Biochemist: The target is a DUF1413 domain-containing protein from Oxalobacteraceae.

Target sequence: MKNVRVVMSDEAYERLKLKAKTSGCPGIGAYLLSKVGELTYDAEAHSIARLAERRARARPIDGEPFILKKLFSKDEWAGYSKPARIAAGKEFFASVECGLLEGVVEGGKTGSNHQTYQRV

Starting minibinder: SLSREERVEELRRRLRRAYRALEDASPGMSPEEGYTILQYIHAVYRAFAAGRDEEVDAALAAFRAYAEQLGNEDLERLVDFLERFFR

Modelled complex:
């Protein structure tokens, strides 16, 4: 993975931050990559979220609350790109919050501010 | 008439049915399209749950434009449902 530094004005940074948010992008980098046609994390994010939905529904009814990454092994989770993991978290939360994922509800947040879920 | 909270619960229930109908009718949608569709749905939902009527209108307009650009009739039916719900 390569890092690229982009220098911009404070005003441009704030505008891009807002544009990324309103486009559903996890950050400015994802937004810029989408505009130049090089973004591929949305397909990966969707695949992660769909697998997470299947695994969440397979958990024991009324079992212990869980966070998204605990639906995956450490090796699986480390293998996903960070942008895809963030976007998948947003997609999974959206599915639960909108009521699209049957049998899974929001839980509270952990002490580290991670969203939890409950199989019901 | 229903409270905002009651309307939000009605939206959740009816949206689940509408979304399942879309999935059943359009199983060939790409992963990229699936991600984008859910982001639009969520934007509409959150704006409504927050009581931000102008944001609901803006989110629906953007979702309609996306559905028309794709030309997916099943997605357009889901957008039709949302537009009727907020009328």
């Amino acid at each position: 993975m390569k890092n690229v530094r982009v220098v911009m004005s404070d005003e441009a940074y704030e505008r891009l931050k807002l544009k990324a948010k309103t486009s559903g992008c996890p950050g400015i980098g994802a937004y810029l990559l989408s505009k130049v046609g090089e973004l591929t994390y949305d397909a990966e994010a969707h695949s992660i979220a769909r697998l997470a939905e299947r695994r969440a529904r397979a958990r024991p009814i009324d079992g212990e609350p869980f966070i998204l990454k605990k639906l995956f092994s450490k090796d699986e989770w480390a293998g996903y790109s960070k942008p895809a993991r963030i976007a998948a978290g947003k997609e999974f939360f959206a599915s639960v919050e909108c009521g699209l994922l049957e049998g899974v509800v929001e839980g509270g947040k952990t002490g580290s501010n991670h969203q939890t879920y409950q199989r019901v | 008439s229903l409270s905002r909270e009651e309307r939000v619960e009605e939206l959740r229930r009816r949206l689940r049915r509408a979304y399942r109908a879309l999935e059943d009718a359009s199983p060939g949608m790409s992963p990229e399209e699936g991600y984008t569709i859910l982001q639009y749905i969520h934007a509409v939902y959150r704006a409504f749950a927050a009581g931000r009527d102008e944001e609901v209108d803006a989110a629906l307009a953007a979702f309609r434009a996306y559905a028309e650009q794709l030309g997916n009739e099943d997605l357009e039916r889901l957008v039709d449902f949302l537009e009727r719900f907020f009328r």

All structures and binding changes here are computed predictions, not measurements.

True or false: Y19Q/E23I/Y35F is predicted to bind less tightly than the starting design.

Structural biologist: True, far less tightly. Originally, binder Tyr19 rests on target Leu100, binder Glu23 forms a salt bridge with target Arg50, and binder Tyr35 lies against target Asp42, Ala45, Ala87 and Glu91. Isoleucine cannot keep that bridge, but the variant has no reliable pose, so the cause is uncertain. The starting design remains the template, meaning the best design so far.

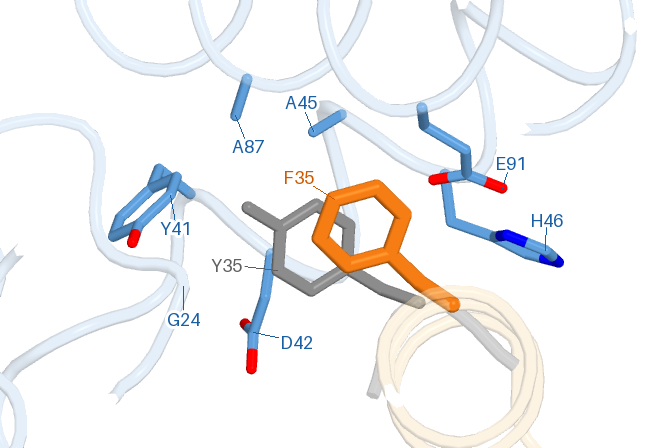
Y35F overlaid on the earlier pose near target Asp42 and Glu91, with the old side chain gray, the new one orange and target residues blue. In every panel, a dashed line is a polar contact in that particular model; the text goes by what most predictions agree on, which may be fewer bonds.

Biochemist: Is E32D/Y35F/L38A expected to enhance or reduce affinity?

Structural biologist: It is expected to reduce it sharply. In the binder's second helix, Glu32 sits near the like-charged target Asp42, and Leu38 touches target Glu91. Aspartate keeps the charge, alanine offers less packing surface, and binder Tyr35 again loses its hydroxyl. The variant's placement is too uncertain to say which matters.

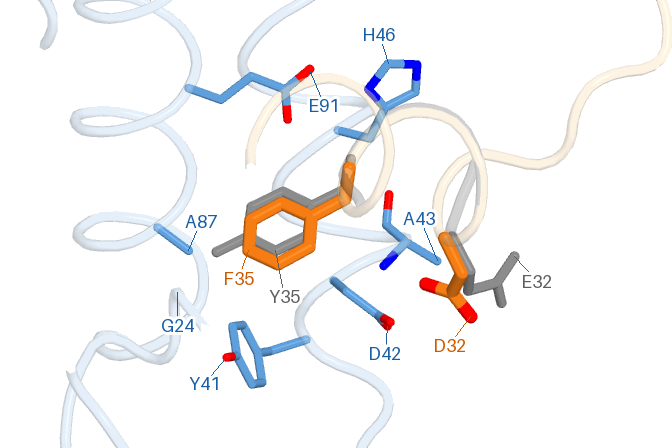
Y35F and E32D overlaid on the earlier pose beside target Asp42 and Ala43.

Biochemist: Where does G34A/Y45Q/Q69A stand relative to the template?

Structural biologist: Far behind in predicted binding, with no dependable pose. Binder Gly34 only grazes target His46, and binder Gln69 has no lasting contact. Binder Tyr45 covers target Glu97 and Cys98 and hydrogen-bonds to the Glu97 backbone, so losing it is one plausible cause.

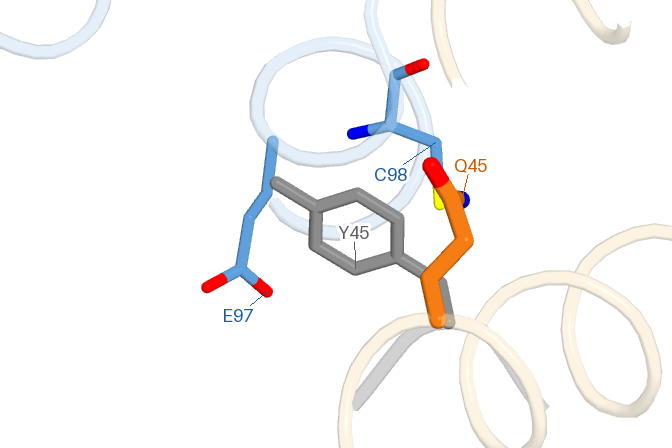
Y45Q overlaid on the earlier pose beside target Glu97 and Cys98.

Biochemist: True or false: S30P/T36R/L38V is predicted to bind less tightly than the template.

Structural biologist: False; it is predicted to bind far more tightly and becomes the template. Binder Arg36 hydrogen-bonds to the backbone of target Ser23, where threonine has no steady partner. Binder Val38 keeps leucine's contact with target Glu91 and adds Leu100. Binder loop position 30 still makes no stable contact, though proline may stiffen the approach to the second helix. Elsewhere, binder Tyr35 gains target Pro26, binder Tyr40 engages target Ser23 and Gly24, and binder Glu32 no longer holds its charge near target Asp42. No single swap can take the credit.

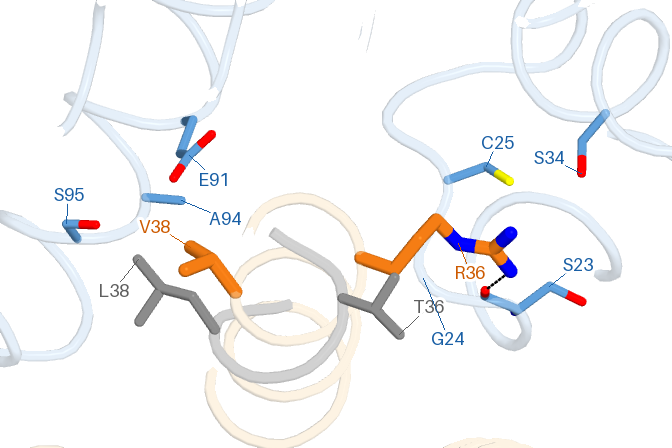
L38V and T36R with target Ser23, Gly24 and Glu91.

Biochemist: Is R16Y/P31T/A43E expected to raise or lower affinity?

Structural biologist: The expectation is a steep drop. In the template, binder Arg16 touches target Glu102, binder Pro31 sits against target Ala43 and His46, and binder Ala43 skims target Lys21. Removing a positive charge near a glutamate could hurt, as could losing proline's ring, but no trustworthy pose settles it.

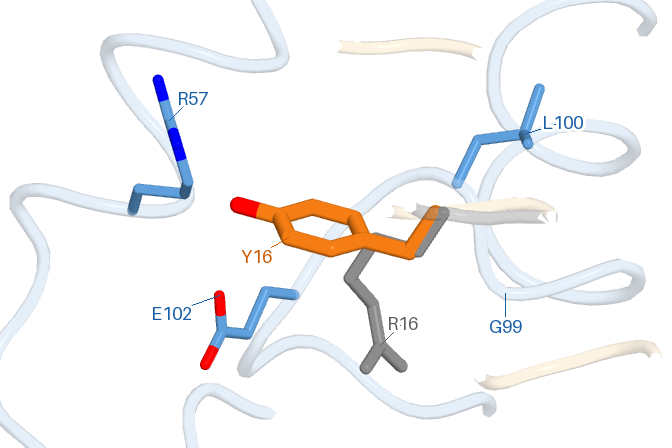
R16Y overlaid on the earlier pose near target Gly99, Leu100 and Glu102.

Biochemist: How does P30S/R36T/F48W compare with the template?

Structural biologist: Its computed binding is far weaker. The bond from binder Arg36 to target Ser23 disappears, the pose shifts, and binder Tyr35 loses target Pro26, Ala45 and its backbone hydrogen bond to His46. Binder positions 30 and 48 have no steady contact before or after. This suggests that Pro30, Arg36 or both contribute to the earlier gain, although the added tryptophan clouds the comparison.

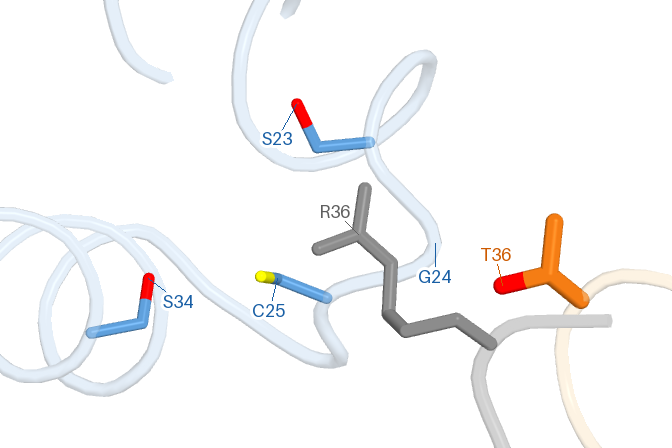
R36T beside target Ser23, Gly24 and Cys25.

Biochemist: True or false: H42I weakens predicted binding.

Structural biologist: True, greatly. Binder His42 nestles against target Ala94 and Cys98 and hydrogen-bonds to Glu97, whereas isoleucine keeps only Ala94. Contacts also drop away at binder Pro31, Tyr35 and Arg36. This lone swap suggests the site needs a side chain that both packs and hydrogen-bonds.

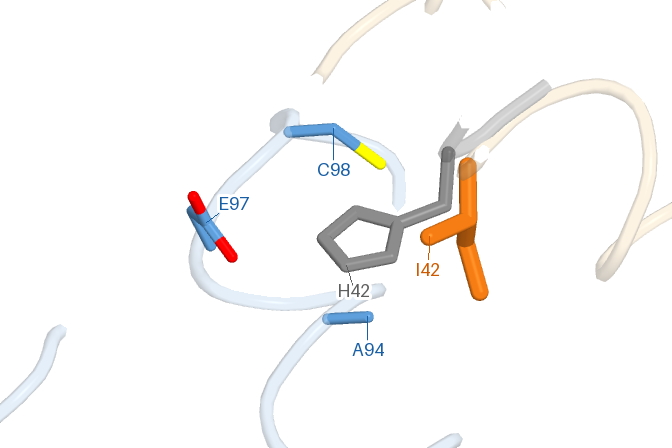
H42I with target Ala94, Glu97 and Cys98.

Biochemist: Should we expect Y35W/Y45W/R46Y to enhance or reduce affinity?

Structural biologist: The prediction is a reduction. The bulkier binder Trp35 keeps target His46 but trades tyrosine's other partners for Leu39 and Tyr41. Binder Trp45 keeps target Cys98 and loses Glu97. Binder Tyr46 hydrogen-bonds to that glutamate and adds packing where arginine hardly touches. However, the pose shifts and binder Glu23 loses its salt bridge, so the gains apparently fail to cover the losses.

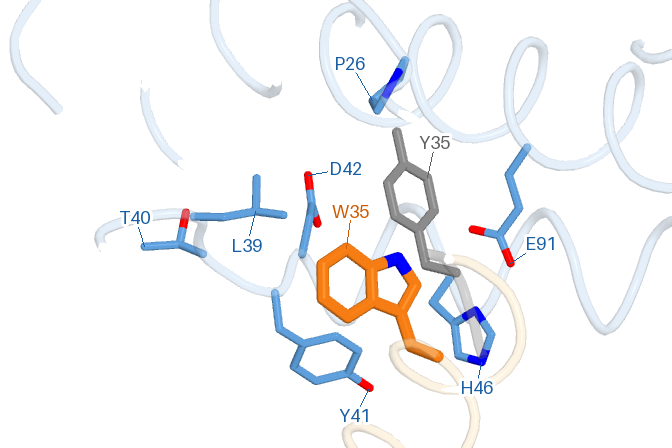
Y35W among target Leu39, Tyr41 and His46.

Biochemist: Where does R12F/E55I/A62E stand against the template?

Structural biologist: Far behind in modelled binding. Binder Phe12 touches target Cys98 and Gly99 but lacks arginine's hydrogen bond to the Glu97 backbone, and binder Tyr45 loses its bond there too. In the binder's third helix, Ile55 exchanges a salt bridge with target Lys21 for contact with Leu18, while binder Glu62 meets target Thr22 and Ser23. Extra packing seems a poor substitute for those polar links.

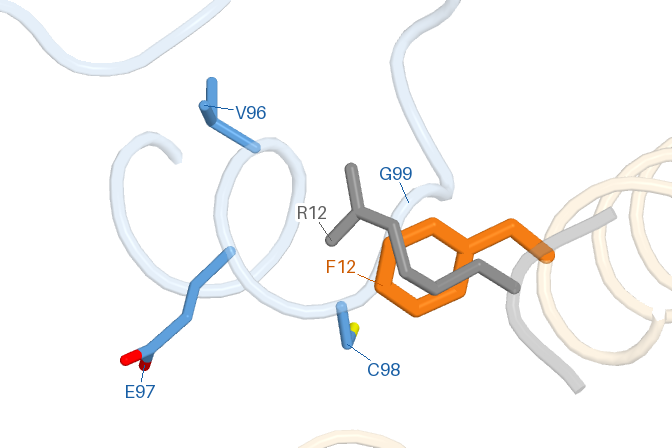
R12F beside target Glu97, Cys98 and Gly99.

Biochemist: True or false: G34S/R52K/A58M has a weaker predicted hold than the template.

Structural biologist: True, it is weaker. Binder Ser34 now presses on target His46, and binder Met58 on target Leu18 and Thr22, where the smaller originals scarcely reach. Binder Lys52 keeps a positive charge near target Lys21. Binder Tyr35 and Arg36 both lose hydrogen bonds, so the added bulk may unseat the second helix.

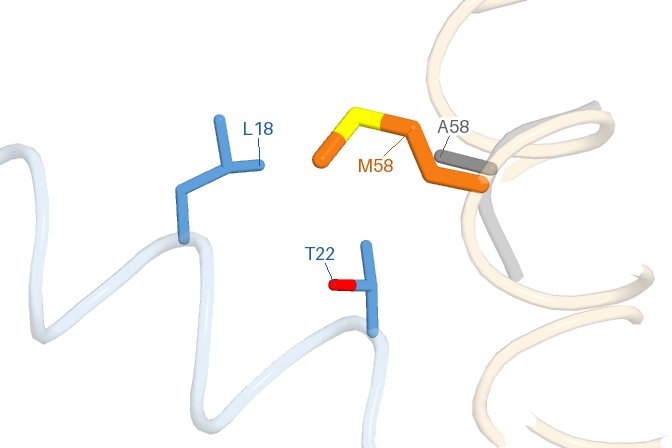
A58M with target Leu18 and Thr22.

Biochemist: Is G34Y/Y35S/H42W expected to help or hurt affinity?

Structural biologist: It is expected to hurt badly. The binder gains large rings in place of Gly34, next to target His46, and His42, next to target Glu97, while losing the extensively packed Tyr35 ring. Crowding and lost packing are both plausible, but the new contacts cannot be assigned reliably.

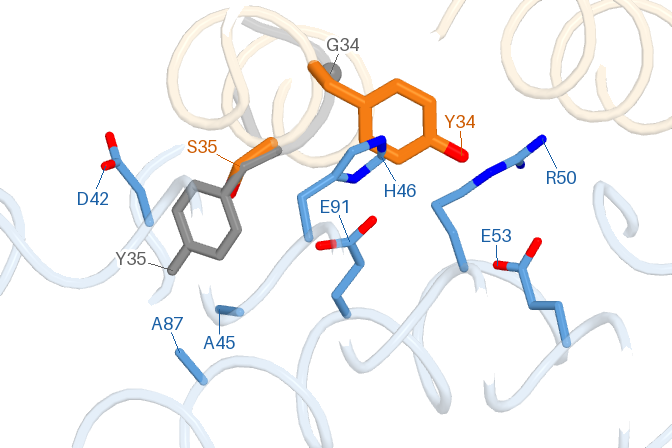
Y35S and G34Y overlaid on the earlier pose near target His46, Arg50 and Glu91.

Biochemist: Where does Y35S/Y40H/R46K fall relative to the template?

Structural biologist: Far below it in predicted affinity. Binder Ser35 hydrogen-bonds to target Glu91 but retains only His46 from tyrosine's packing partners. Binder His40 gives up the contacts with target Ser23 and Gly24. A new salt bridge from binder Lys46 to target Glu97 apparently cannot make up for the missing tyrosines.

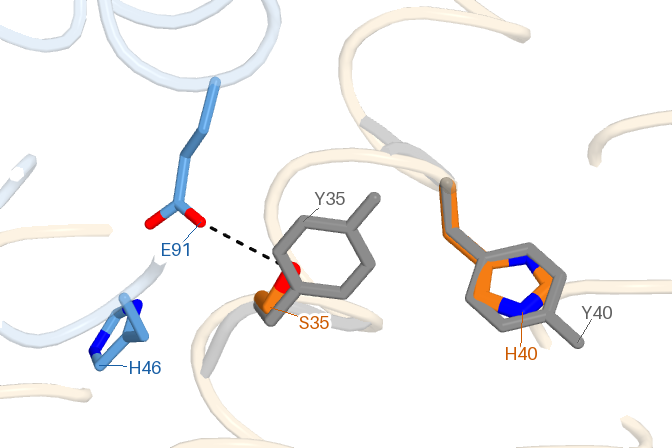
Y35S and Y40H with target His46 and Glu91, the old binder overlaid on the new pose.

Biochemist: True or false: P31S is predicted to loosen binding.

Structural biologist: True, by a wide margin. Binder Ser31 keeps proline's contact with target His46 but exchanges Ala43 for Tyr41. Binder Tyr35 and Arg36 lose hydrogen bonds, and binder Arg20 approaches the like-charged target Arg57. Proline's rigid ring probably helps seat the beginning of the second helix.

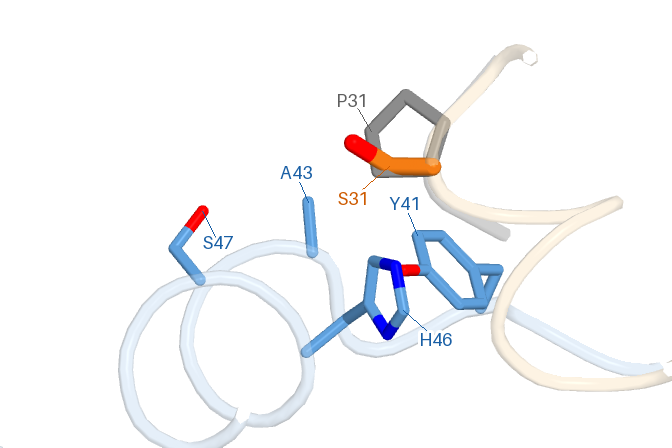
P31S among target Tyr41, Ala43 and His46.

Biochemist: Is Y45L expected to enhance or reduce affinity?

Structural biologist: It is expected to reduce it. Binder Leu45 still lies against target Glu97 and Cys98 but cannot supply tyrosine's hydrogen bond to the Glu97 backbone. Nearby packing also rearranges. Tryptophan misses the same bond, which suggests that tyrosine's hydroxyl and reach both count.

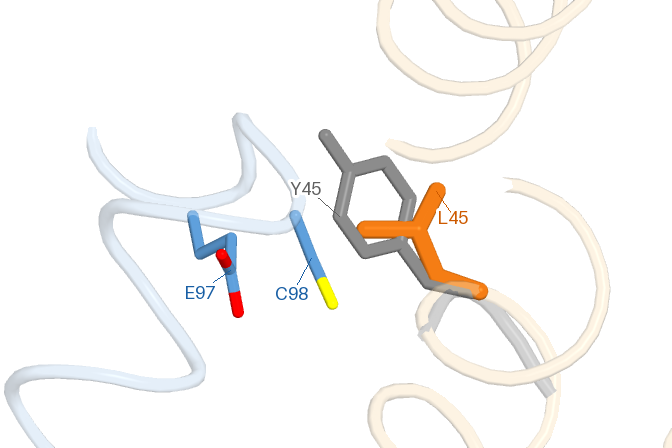
Y45L against target Glu97 and Cys98.

Biochemist: How does Q39R/Y40H/R52K stand beside the template?

Structural biologist: Behind it in computed binding. Binder Gln39 touches target Gly24 and Pro26; arginine bonds to the Gly24 backbone but leaves Pro26. Binder His40 still meets target Ser23, without tyrosine's hydrogen bond or Gly24 contact, and binder Lys52 stays near target Lys21. A poorer fit along this target loop may be responsible, despite a new salt bridge between binder Arg36 and target Asp42.

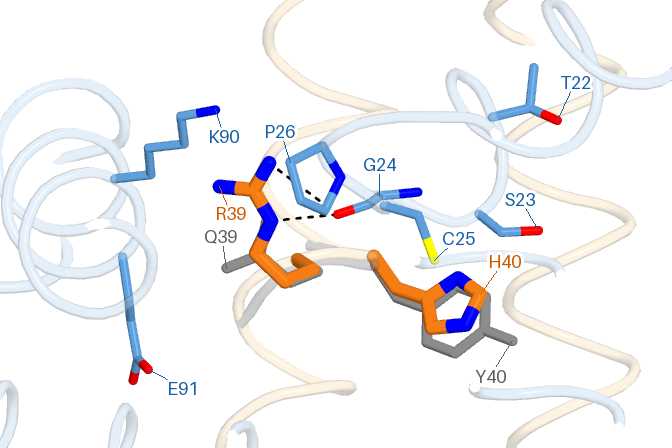
Q39R and Y40H along target Ser23, Gly24 and Pro26.

Biochemist: True or false: Q39L is predicted to bind less tightly than the template.

Structural biologist: False; predicted binding is tighter, and this becomes the template. Binder Leu39 lies against target Gly24 and Cys25, rather than glutamine's Gly24 and Pro26. A nonpolar side chain probably suits this stretch of loop. Binder Arg36 loses its hydrogen bond to target Ser23, so that bond appears dispensable.

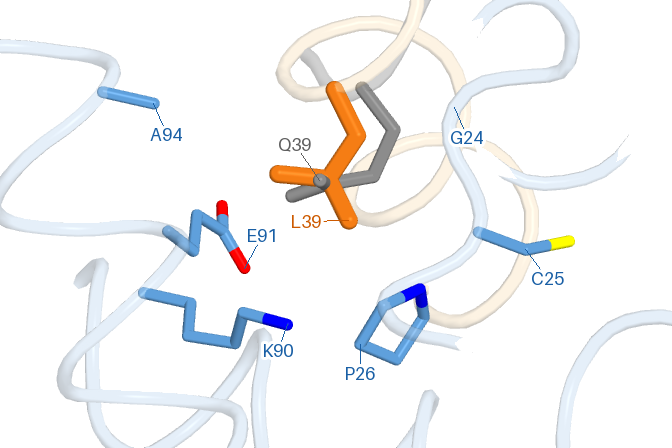
Q39L beside target Gly24, Cys25 and Pro26.

Biochemist: Is Y19F expected to raise or lower affinity?

Structural biologist: Neither; it is expected to stay about level, and the template keeps its tyrosine. Either ring at this position in the binder's first helix rests on target Leu100, so the hydroxyl seems to add little.

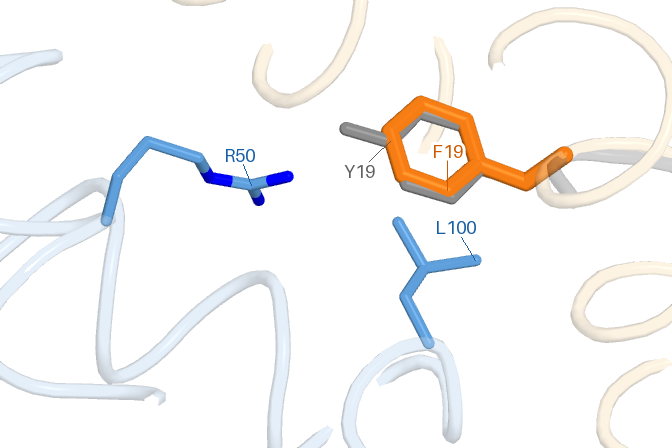
Y19F near target Arg50 and Leu100, the old binder overlaid on the new pose.

Biochemist: Which design comes out best across these steps?

Structural biologist: The one carrying S30P/T36R/L38V/Q39L, which has a confidently modelled interface and is predicted to bind far better than the start.

Its sequence: SLSREERVEELRRRLRRAYRALEDASPGMPPEEGYRIVLYIHAVYRAFAAGRDEEVDAALAAFRAYAEQLGNEDLERLVDFLERFFR

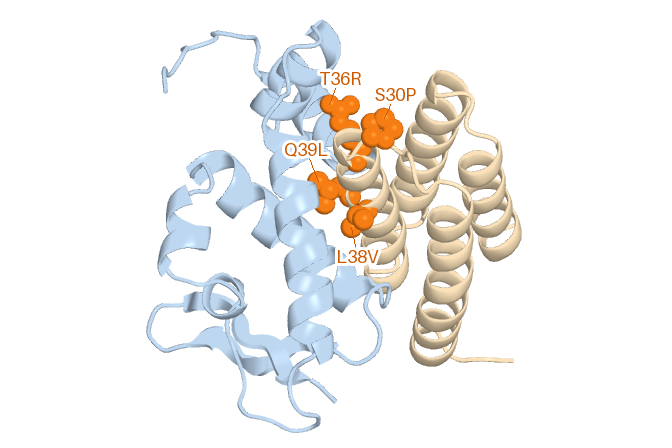
The final complex, with the target pale blue, the binder pale orange and side chains that differ from the start as orange spheres.

Biochemist: What does this target want from a binder?

Structural biologist: The predictions favor an interface built around the binder's second helix. Single swaps support rigid Pro31 against target Ala43 and His46, nonpolar Leu39 against target Gly24 and Cys25, and the binder's hydrogen-bonding rings, His42 and Tyr45, at target Glu97 and Cys98. Binder position 19 accepts either tyrosine or phenylalanine over target Leu100.

Combined swaps give less direct support for keeping binder Tyr35 and Tyr40, the Pro30, Arg36 and Val38 set, and the polar links from binder Arg12, Glu23 and Glu55 to target Glu97, Arg50 and Lys21, respectively. The predictions argue against shrinking or enlarging binder Tyr35, crowding its neighbor Gly34, or trading the hydrogen bonds to target Glu97 for hydrophobic packing alone.